The starting design is a 94-residue helical minibinder that rests mainly its third and fourth helices against its target, aminoglycoside N(6')-acetyltransferase type 1 from Bacteroidota. All structures and binding effects described here are computed, not measured.

Target sequence: MLFILPLQPSNIQVVASLAVQLWPDTSLDEMLSHYQEVLELGEGTCFLAYKEGQPIGFIELSIRNDYVEGADELPVAYIEGLYIDSDYRQKGLGQMLITRAEQWAVQQGFRQLCSDVEMENQLSILFHEKAGFTEAARIVCFVKNLD

Starting binder sequence: QSERARILVLAFRLFVAIMNEDEDEIRRDLREVDRIMQEAAEHEGEEDPDEAWDTFLSYLFSAFWLRRQAGLINDEAAEKFGDVLAEVQRRRRR

The predicted pose of the binder on its target:
């Protein structure tokens, strides 16, 4: 029995707990503050997936105002993260969350939904292609540390 | 008093009734859920039924999960929660 519910004040602690699993270098306090701010500003949202009351995944969405590869106009709807509990992967949950994100983007008046993945993440690249995304670009980043 | 506040109070009451295995209160609370969701469906410009359900379920699941993670809900109570949740789902889909 599966439910997909939007970010609300009552589930901030739930989504923050999932987020630290997606981004393990973050702290729970950091993510709590982040989702509190998302709610207060209203510039993005999340959708949380539950099975039998247990949170098993989420997708985080934002509105980006700065340059995004592949965007025809700004601002644009953007996927900041997608997390699925390992026990529920490859069972259609990722597509369900993407479909809900598309509905949100259309309701907000956007014509595109953008995302990014690391080049070595072949499973996510294939997932995006199957979900109907078109690869817009690949980038190589350089940095020179100075004394 | 907002409709949202009434929904949140009801979600908490149902959660407590489930944890206490109070079958009469569970039934009363489920009937009140039906009543509140019907009222939401009849009010244009306020929360629509989908928003009212989202509010109700989000609070109910958070109440459960946070206490489950804290070790305050045993397996038997979690199973009871799952049983009542199945009934809530049936009511939502009607």
């Amino acid at each position: 029995m599966l439910f997909i519910l939007p970010l609300q004040p009552s589930n901030i602690q739930v989504v923050a707990s999932l987020a630290v699993q997606l981004w393990p270098d973050t702290s729970l306090d950091e993510m709590l503050s982040h989702y509190q701010e998302v709610l207060e500003l209203g510039e993005g949202t999340c959708f949380l997936a539950y099975k039998e009351g247990q949170p098993i995944g989420f997708i985080e969405l934002s509105i980006r105002n700065d340059y995004v590869e592949g965007a025809d106009e700004l601002p644009v709807a953007y996927i900041e993260g997608l997390y699925i509990d390992s026990d529920y992967r490859q069972k259609g949950l990722g597509q369900m969350l993407i479909t809900r994100a598309e509905q949100w983007a259309v309701q907000q008046g956007f014509r595109q939904l953008c995302s990014d993945v690391e080049m070595e993440n072949q499973l996510s690249i294939l997932f995006h292609e199957k979900a109907g995304f078109t690869e817009a670009a690949r980038i190589v980043c350089f940095v020179k540390n100075l004394d | 008093q907002s409709e949202r506040a009434r929904i949140l109070v009801l979600a908490f009451r149902l959660f407590v009734a489930i944890m206490n295995e109070d079958e009469d209160e569970i039934r009363r609370d489920l009937r009140e859920v039906d009543r509140i969701m019907q009222e939401a469906a009849e009010h244009e410009g306020e929360e629509d039924p989908d928003e009212a359900w989202d509010t109700f379920l989000s609070y109910l699941f958070s109440a459960f999960w946070l206490r489950r993670q804290a070790g305050l809900i045993n397996d038997e109570a979690a199973e009871k929660f799952g049983d009542v949740l199945a009934e809530v789902q049936r009511r939502r889909r009607r």

On binder helix 3, Leu57 and Phe61 cover the target's strand residues Phe3 and Leu5, while Trp65 lies against target Val14, Ser17 and Pro55. Helix 4 meets target Met1 through Leu85, Ala86 and Gln89. Binder Arg4, Tyr59 and Ser62 form hydrogen bonds with the target loop carrying Gln8 and Ser10. This design is the first running best, and each mutant is built on the running best and compared with it.

What does p.Asp54Glu do in helix 3? Predicted affinity stays about level. Both acids touch target Pro6, so the extra methylene seems to fit without adding anything useful. Asp54 stays.

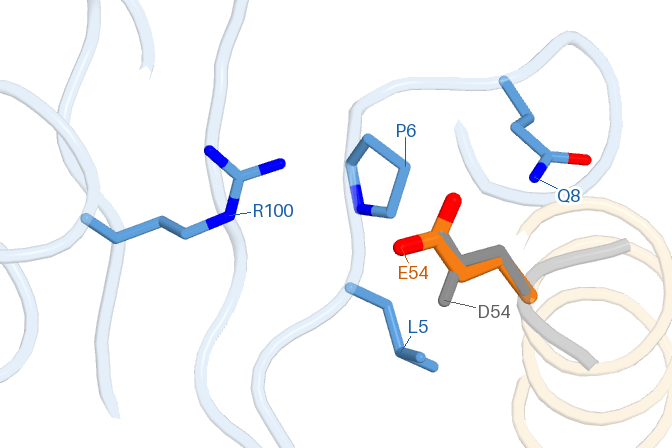
The p.Asp54Glu swap, with the old side chain in gray, the new one in orange, and target Leu5, Pro6, Gln8 and Arg100 in blue. In every panel, a dashed line is a polar contact in that particular model; the description keeps to bonds found in a majority of the models.

How does p.Arg68Lys, farther along that helix, fare? It is predicted to leave binding essentially unchanged. The arginine has no consistent partner in this design, and lysine, which keeps the positive charge, only grazes target Gln54. The swap is not kept.

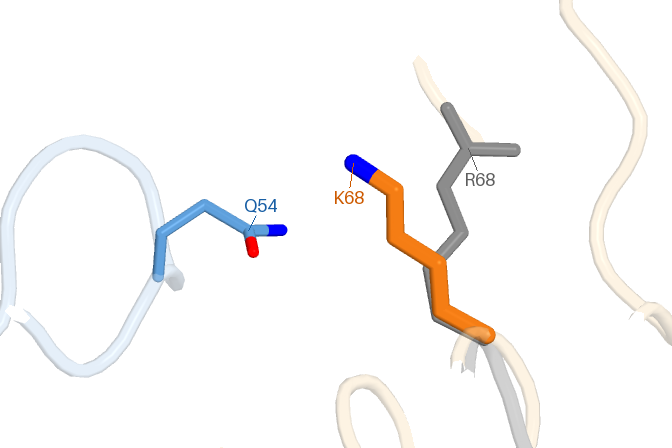
The p.Arg68Lys swap beside target Gln54.

What follows from exchanging aromatic rings in helix 3 with p.Trp65Phe? Predicted affinity decreases. Phenylalanine still meets target Val14 and Pro55 and picks up Gln54, but it loses Ser17. The larger indole probably spans this surface better, and the binder keeps Trp65.

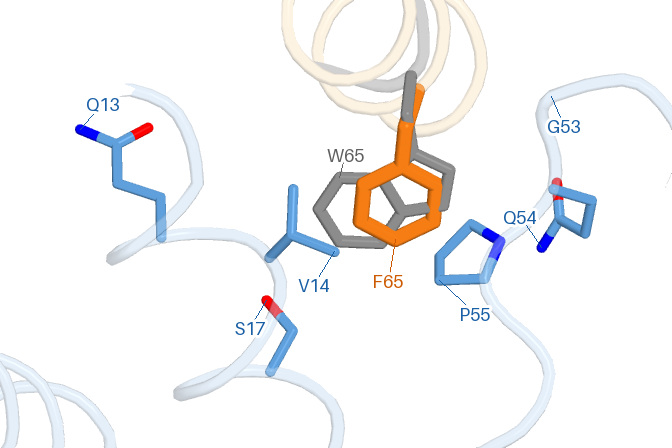
The p.Trp65Phe swap among target Val14, Ser17, Gln54 and Pro55.

What is the effect of p.Arg4Glu + p.Tyr59His + p.Phe61Leu, spread over helices 1 and 3? The complex is predicted to be about as stable as before. Glu4 loses arginine's hydrogen bond to target Gln8, and His59 stays against target Ser10 without tyrosine's backbone hydrogen bond. Where Phe61 touches target Phe3, Leu5, Tyr50 and Gly53, Leu61 retains only Tyr50. Binder Asp54 and Thr55 form new hydrogen bonds with target Gln8, which may offset these losses. None of the swaps is adopted.

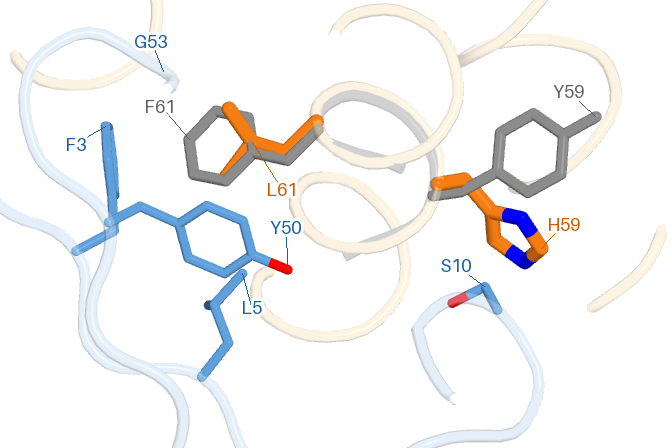
The p.Phe61Leu and p.Tyr59His swaps with target Phe3, Leu5, Ser10, Tyr50 and Gly53.

What happens with p.Phe61Ile alone? Predicted affinity holds roughly steady. Isoleucine keeps target Phe3, Tyr50 and Gly53 but loses Leu5. Some neighbouring packing also lapses, while binder Ser58 gains hydrogen bonds to target Ser10 and Asn11. This hydrophobic site apparently does not require an aromatic ring, though the running best remains as it is.

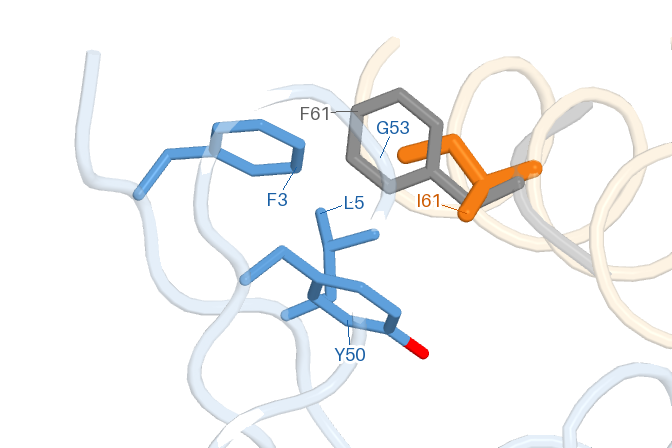
The p.Phe61Ile swap facing target Phe3, Leu5, Tyr50 and Gly53.

How does the complex respond to p.Leu85Phe in helix 4? The swap is predicted to destabilize it severely. Leu85 nestles against target Met1, Phe3 and Glu52, whereas the mutant cannot be placed reliably on the target. A rigid ring may be too bulky here, but there are no trustworthy new contacts to confirm that. Leu85 remains.

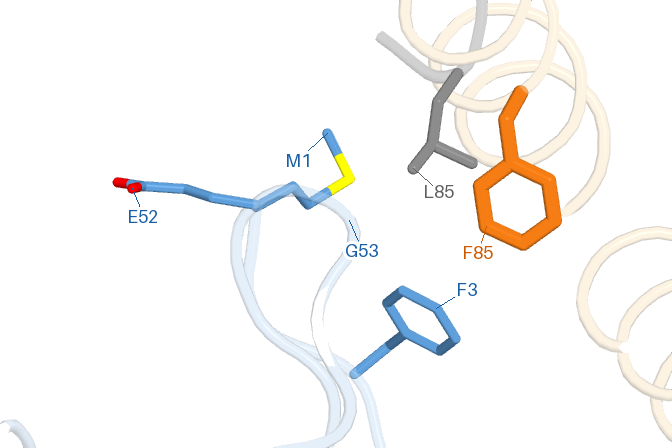
The p.Leu85Phe swap with target Met1, Phe3, Glu52 and Gly53.

What comes of p.Ser58Gln in helix 3? Predicted affinity decreases sharply. The small serine sits against target Gln8, and with glutamine the binding arrangement becomes uncertain. Since both side chains are polar, a lack of room beside the target loop is a plausible cause. The swap is discarded.

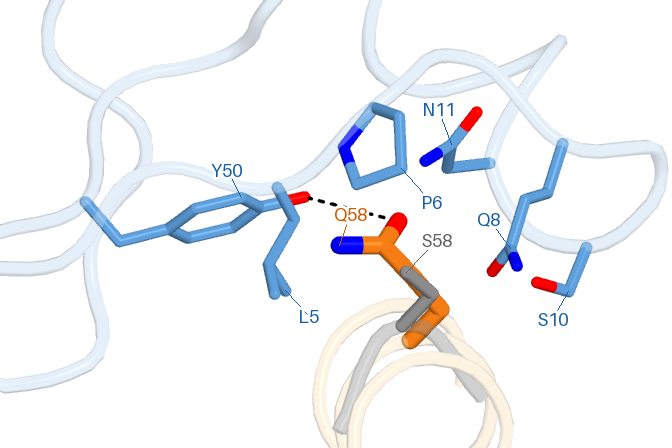
The p.Ser58Gln swap near target Pro6, Gln8, Ser10 and Asn11.

How do the helix 3 swaps p.Leu57Val + p.Phe61Tyr + p.Leu66Phe perform together? They are predicted to impair binding greatly. In the running best, Leu57 and Phe61 share target Phe3 and Leu5, and Leu66 leans on target Gln13. The mutant shortens the first side chain, adds a hydroxyl to the second and enlarges the third. It yields no dependable model of the complex, and this result alone cannot single out a swap. All are dropped.

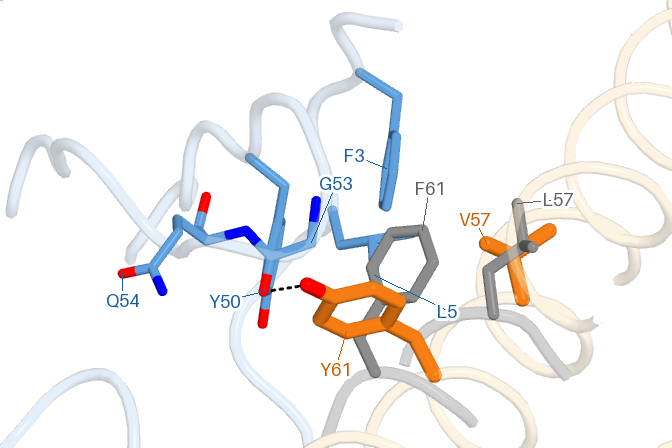
The p.Phe61Tyr and p.Leu57Val swaps with target Phe3, Leu5, Tyr50, Gly53 and Gln54.

What does p.Leu57Val do by itself? It brings a large decrease in predicted affinity, so it could account for the preceding result. Valine still touches target Phe3 and Leu5, but the hydrogen bonds shift: binder Arg4 and Tyr59 lose theirs to target Gln8 and Ser10, while binder Ser58 gains bonds to target Ser10 and Asn11. Shorter, beta-branched and less suited to helices, valine may alter how helix 3 sits. Leu57 is retained.

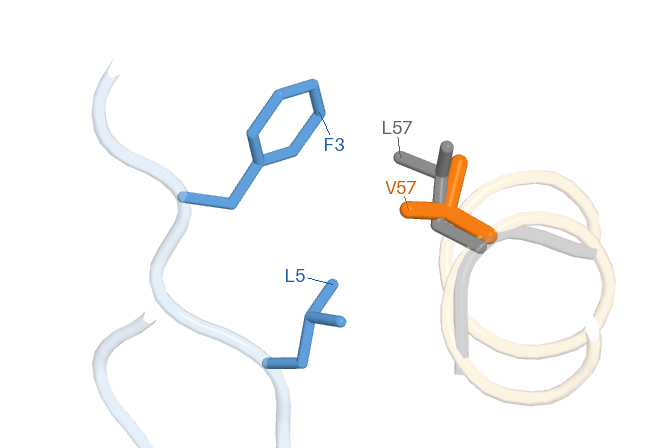
The p.Leu57Val swap opposite target Phe3 and Leu5.

Where does p.Arg4Tyr + p.Thr55Asp + p.Phe61Asp lead? This mutant is predicted to destabilize the complex strongly, and its position on the target is unresolved. It removes the arginine that bonds to target Gln8, puts an acid where Thr55 skims that same residue, and replaces the ring covering target Phe3, Leu5 and Tyr50 with a carboxylate. Burying a charge there is likely to be costly, although that swap is not tested alone. The running best stands.

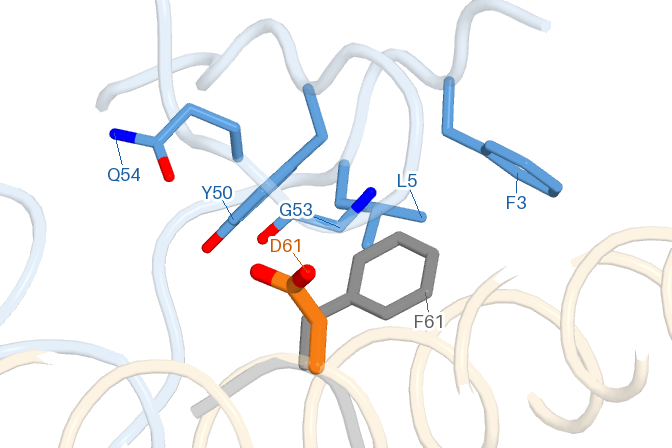
The p.Phe61Asp swap, laid onto the earlier design's pose, with target Phe3, Leu5, Tyr50, Gly53 and Gln54.

What about p.Asp22Ser + p.Phe61Leu + p.Ala78Arg, in a loop, helix 3 and helix 4 respectively? Predicted affinity increases, and this mutant becomes the running best. Leu61 keeps target Phe3 and Tyr50 while giving up Leu5 and Gly53. Binder Arg68 gains a hydrogen bond to target Gln54, and binder Phe64 and Leu85 leave target Gly53 and Glu52, respectively. Binder positions 22 and 78 make no lasting target contact before or after, though both swaps make the net charge more positive. The contacts do not clearly explain the gain, and Leu61 also appears in an earlier neutral mutant, so the credit belongs to the set.

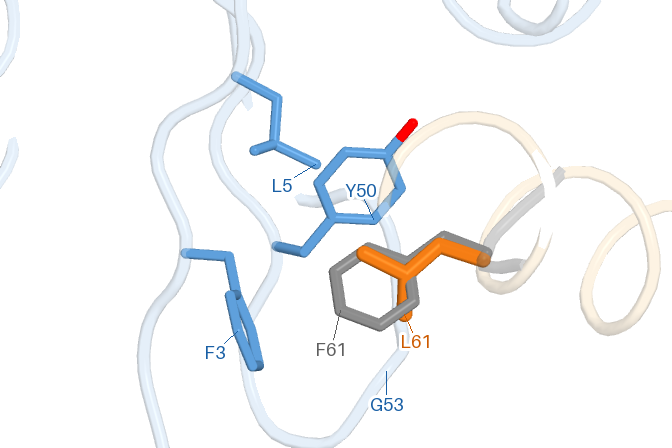
The p.Phe61Leu swap with target Phe3, Leu5, Tyr50 and Gly53.

On this new background, what does p.Asp54Tyr + p.Thr55Asn + p.Ser62Met do in helix 3? It is predicted to impair binding severely. Tyr54 extends beyond target Pro6 to Leu5 and Gln8, while Asn55 remains marginal. Met62 loses serine's hydrogen bond to the backbone of target Ser10 and only brushes Ser10 and Gln13. Binder Arg4, Leu61 and Leu66 also lose target Gln8, Phe3 and Gln13, respectively. The added bulk may displace the helix, but the individual effects cannot be separated. Nothing is carried forward.

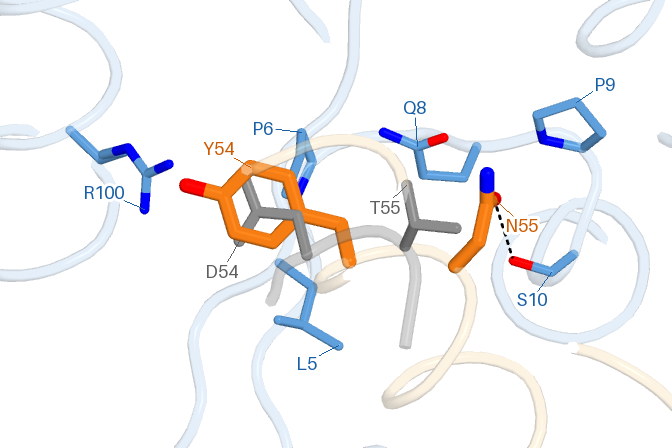
The p.Asp54Tyr and p.Thr55Asn swaps near target Leu5, Pro6, Gln8 and Ser10.

How does p.Asp50His, early in helix 3, compare? It makes no appreciable difference to predicted binding. Neither side chain engages the target consistently, which may explain why removing this charge matters so little. Asp50 stays.

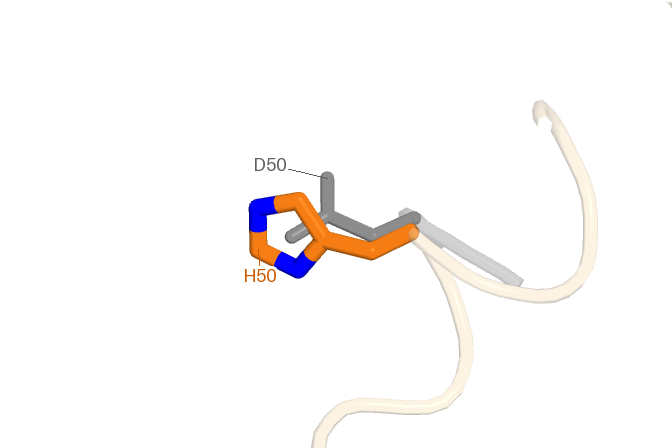
The p.Asp50His swap, with no target residue near enough to be drawn.

What results from p.Arg4Gln + p.Leu57Phe + p.Gln89Leu, across helices 1, 3 and 4? Predicted affinity decreases steeply. Gln4 lacks arginine's hydrogen bond to target Gln8. Phe57 and Leu89 both lose target Phe3, keeping only target Leu5 and Met1, respectively. New hydrogen bonds from binder Ser58 to target Ser10 and Asn11 apparently do not compensate. Poorer coverage of target Phe3 may contribute, though no swap is isolated, and the mutant is set aside.

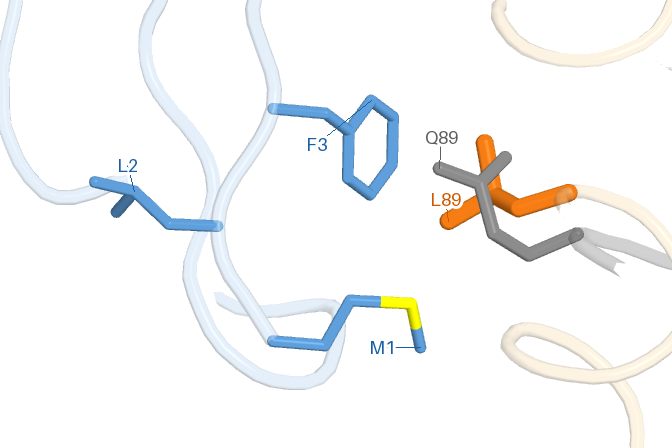
The p.Gln89Leu swap beside target Met1, Leu2 and Phe3.

What does p.Gly82Leu do in helix 4? It is predicted to stabilize the complex, and it joins the running best. Glycine scarcely reaches target Met1, whereas leucine lies against both Met1 and Glu52. Binder Phe64 regains target Gly53, although binder Arg68 loses its bond to target Gln54 and binder Gln89 leaves target Met1. Leucine probably fills unused space, and it may also steady the helix by replacing a flexible glycine.

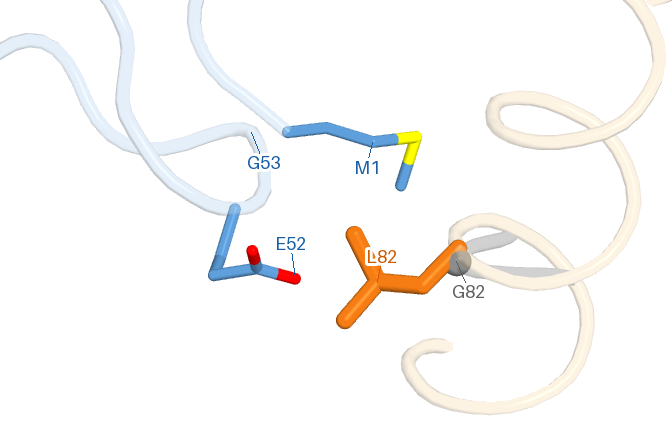
The p.Gly82Leu swap with target Met1, Glu52 and Gly53.

The best design overall carries p.Asp22Ser + p.Phe61Leu + p.Ala78Arg + p.Gly82Leu. Its predicted affinity is far higher than that of the starting design, and its interface is modelled with confidence.

Final binder sequence: QSERARILVLAFRLFVAIMNESEDEIRRDLREVDRIMQEAAEHEGEEDPDEAWDTFLSYLLSAFWLRRQAGLINDEAREKFLDVLAEVQRRRRR

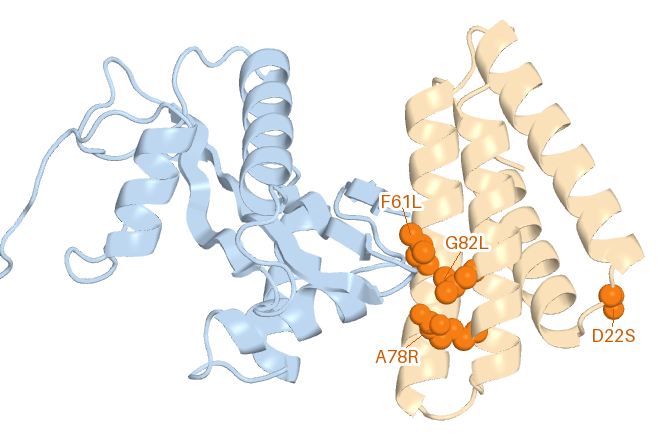
The whole final complex, with the target in pale blue, the binder in pale orange and the side chains that differ from the start as orange spheres.

Against this target, the predictions favor aliphatic side chains over the patch formed by its Met1, Phe3, Leu5 and Tyr50, supplied by leucines at binder positions 57, 61, 82 and 85. Shape appears to matter as much as hydrophobicity: valine at 57 and phenylalanine at 85 are each strongly disfavored. Position 61 is more forgiving and also accepts phenylalanine or isoleucine, while tyrosine and aspartate there appear only in disfavored combinations. At binder position 65, tryptophan is preferred to phenylalanine for spanning target Val14, Ser17 and Pro55.

Along the target's Gln8 and Ser10 loop, the favored binder keeps small serines at 58 and 62, with hydrogen bonds from Arg4, Tyr59 and Ser62. The predictions argue against glutamine at 58 and against adding bulk at 54 and 62 together with asparagine at 55. They favor keeping the side chains closest to this loop compact, and adding hydrophobic surface where there is room, beside target Met1.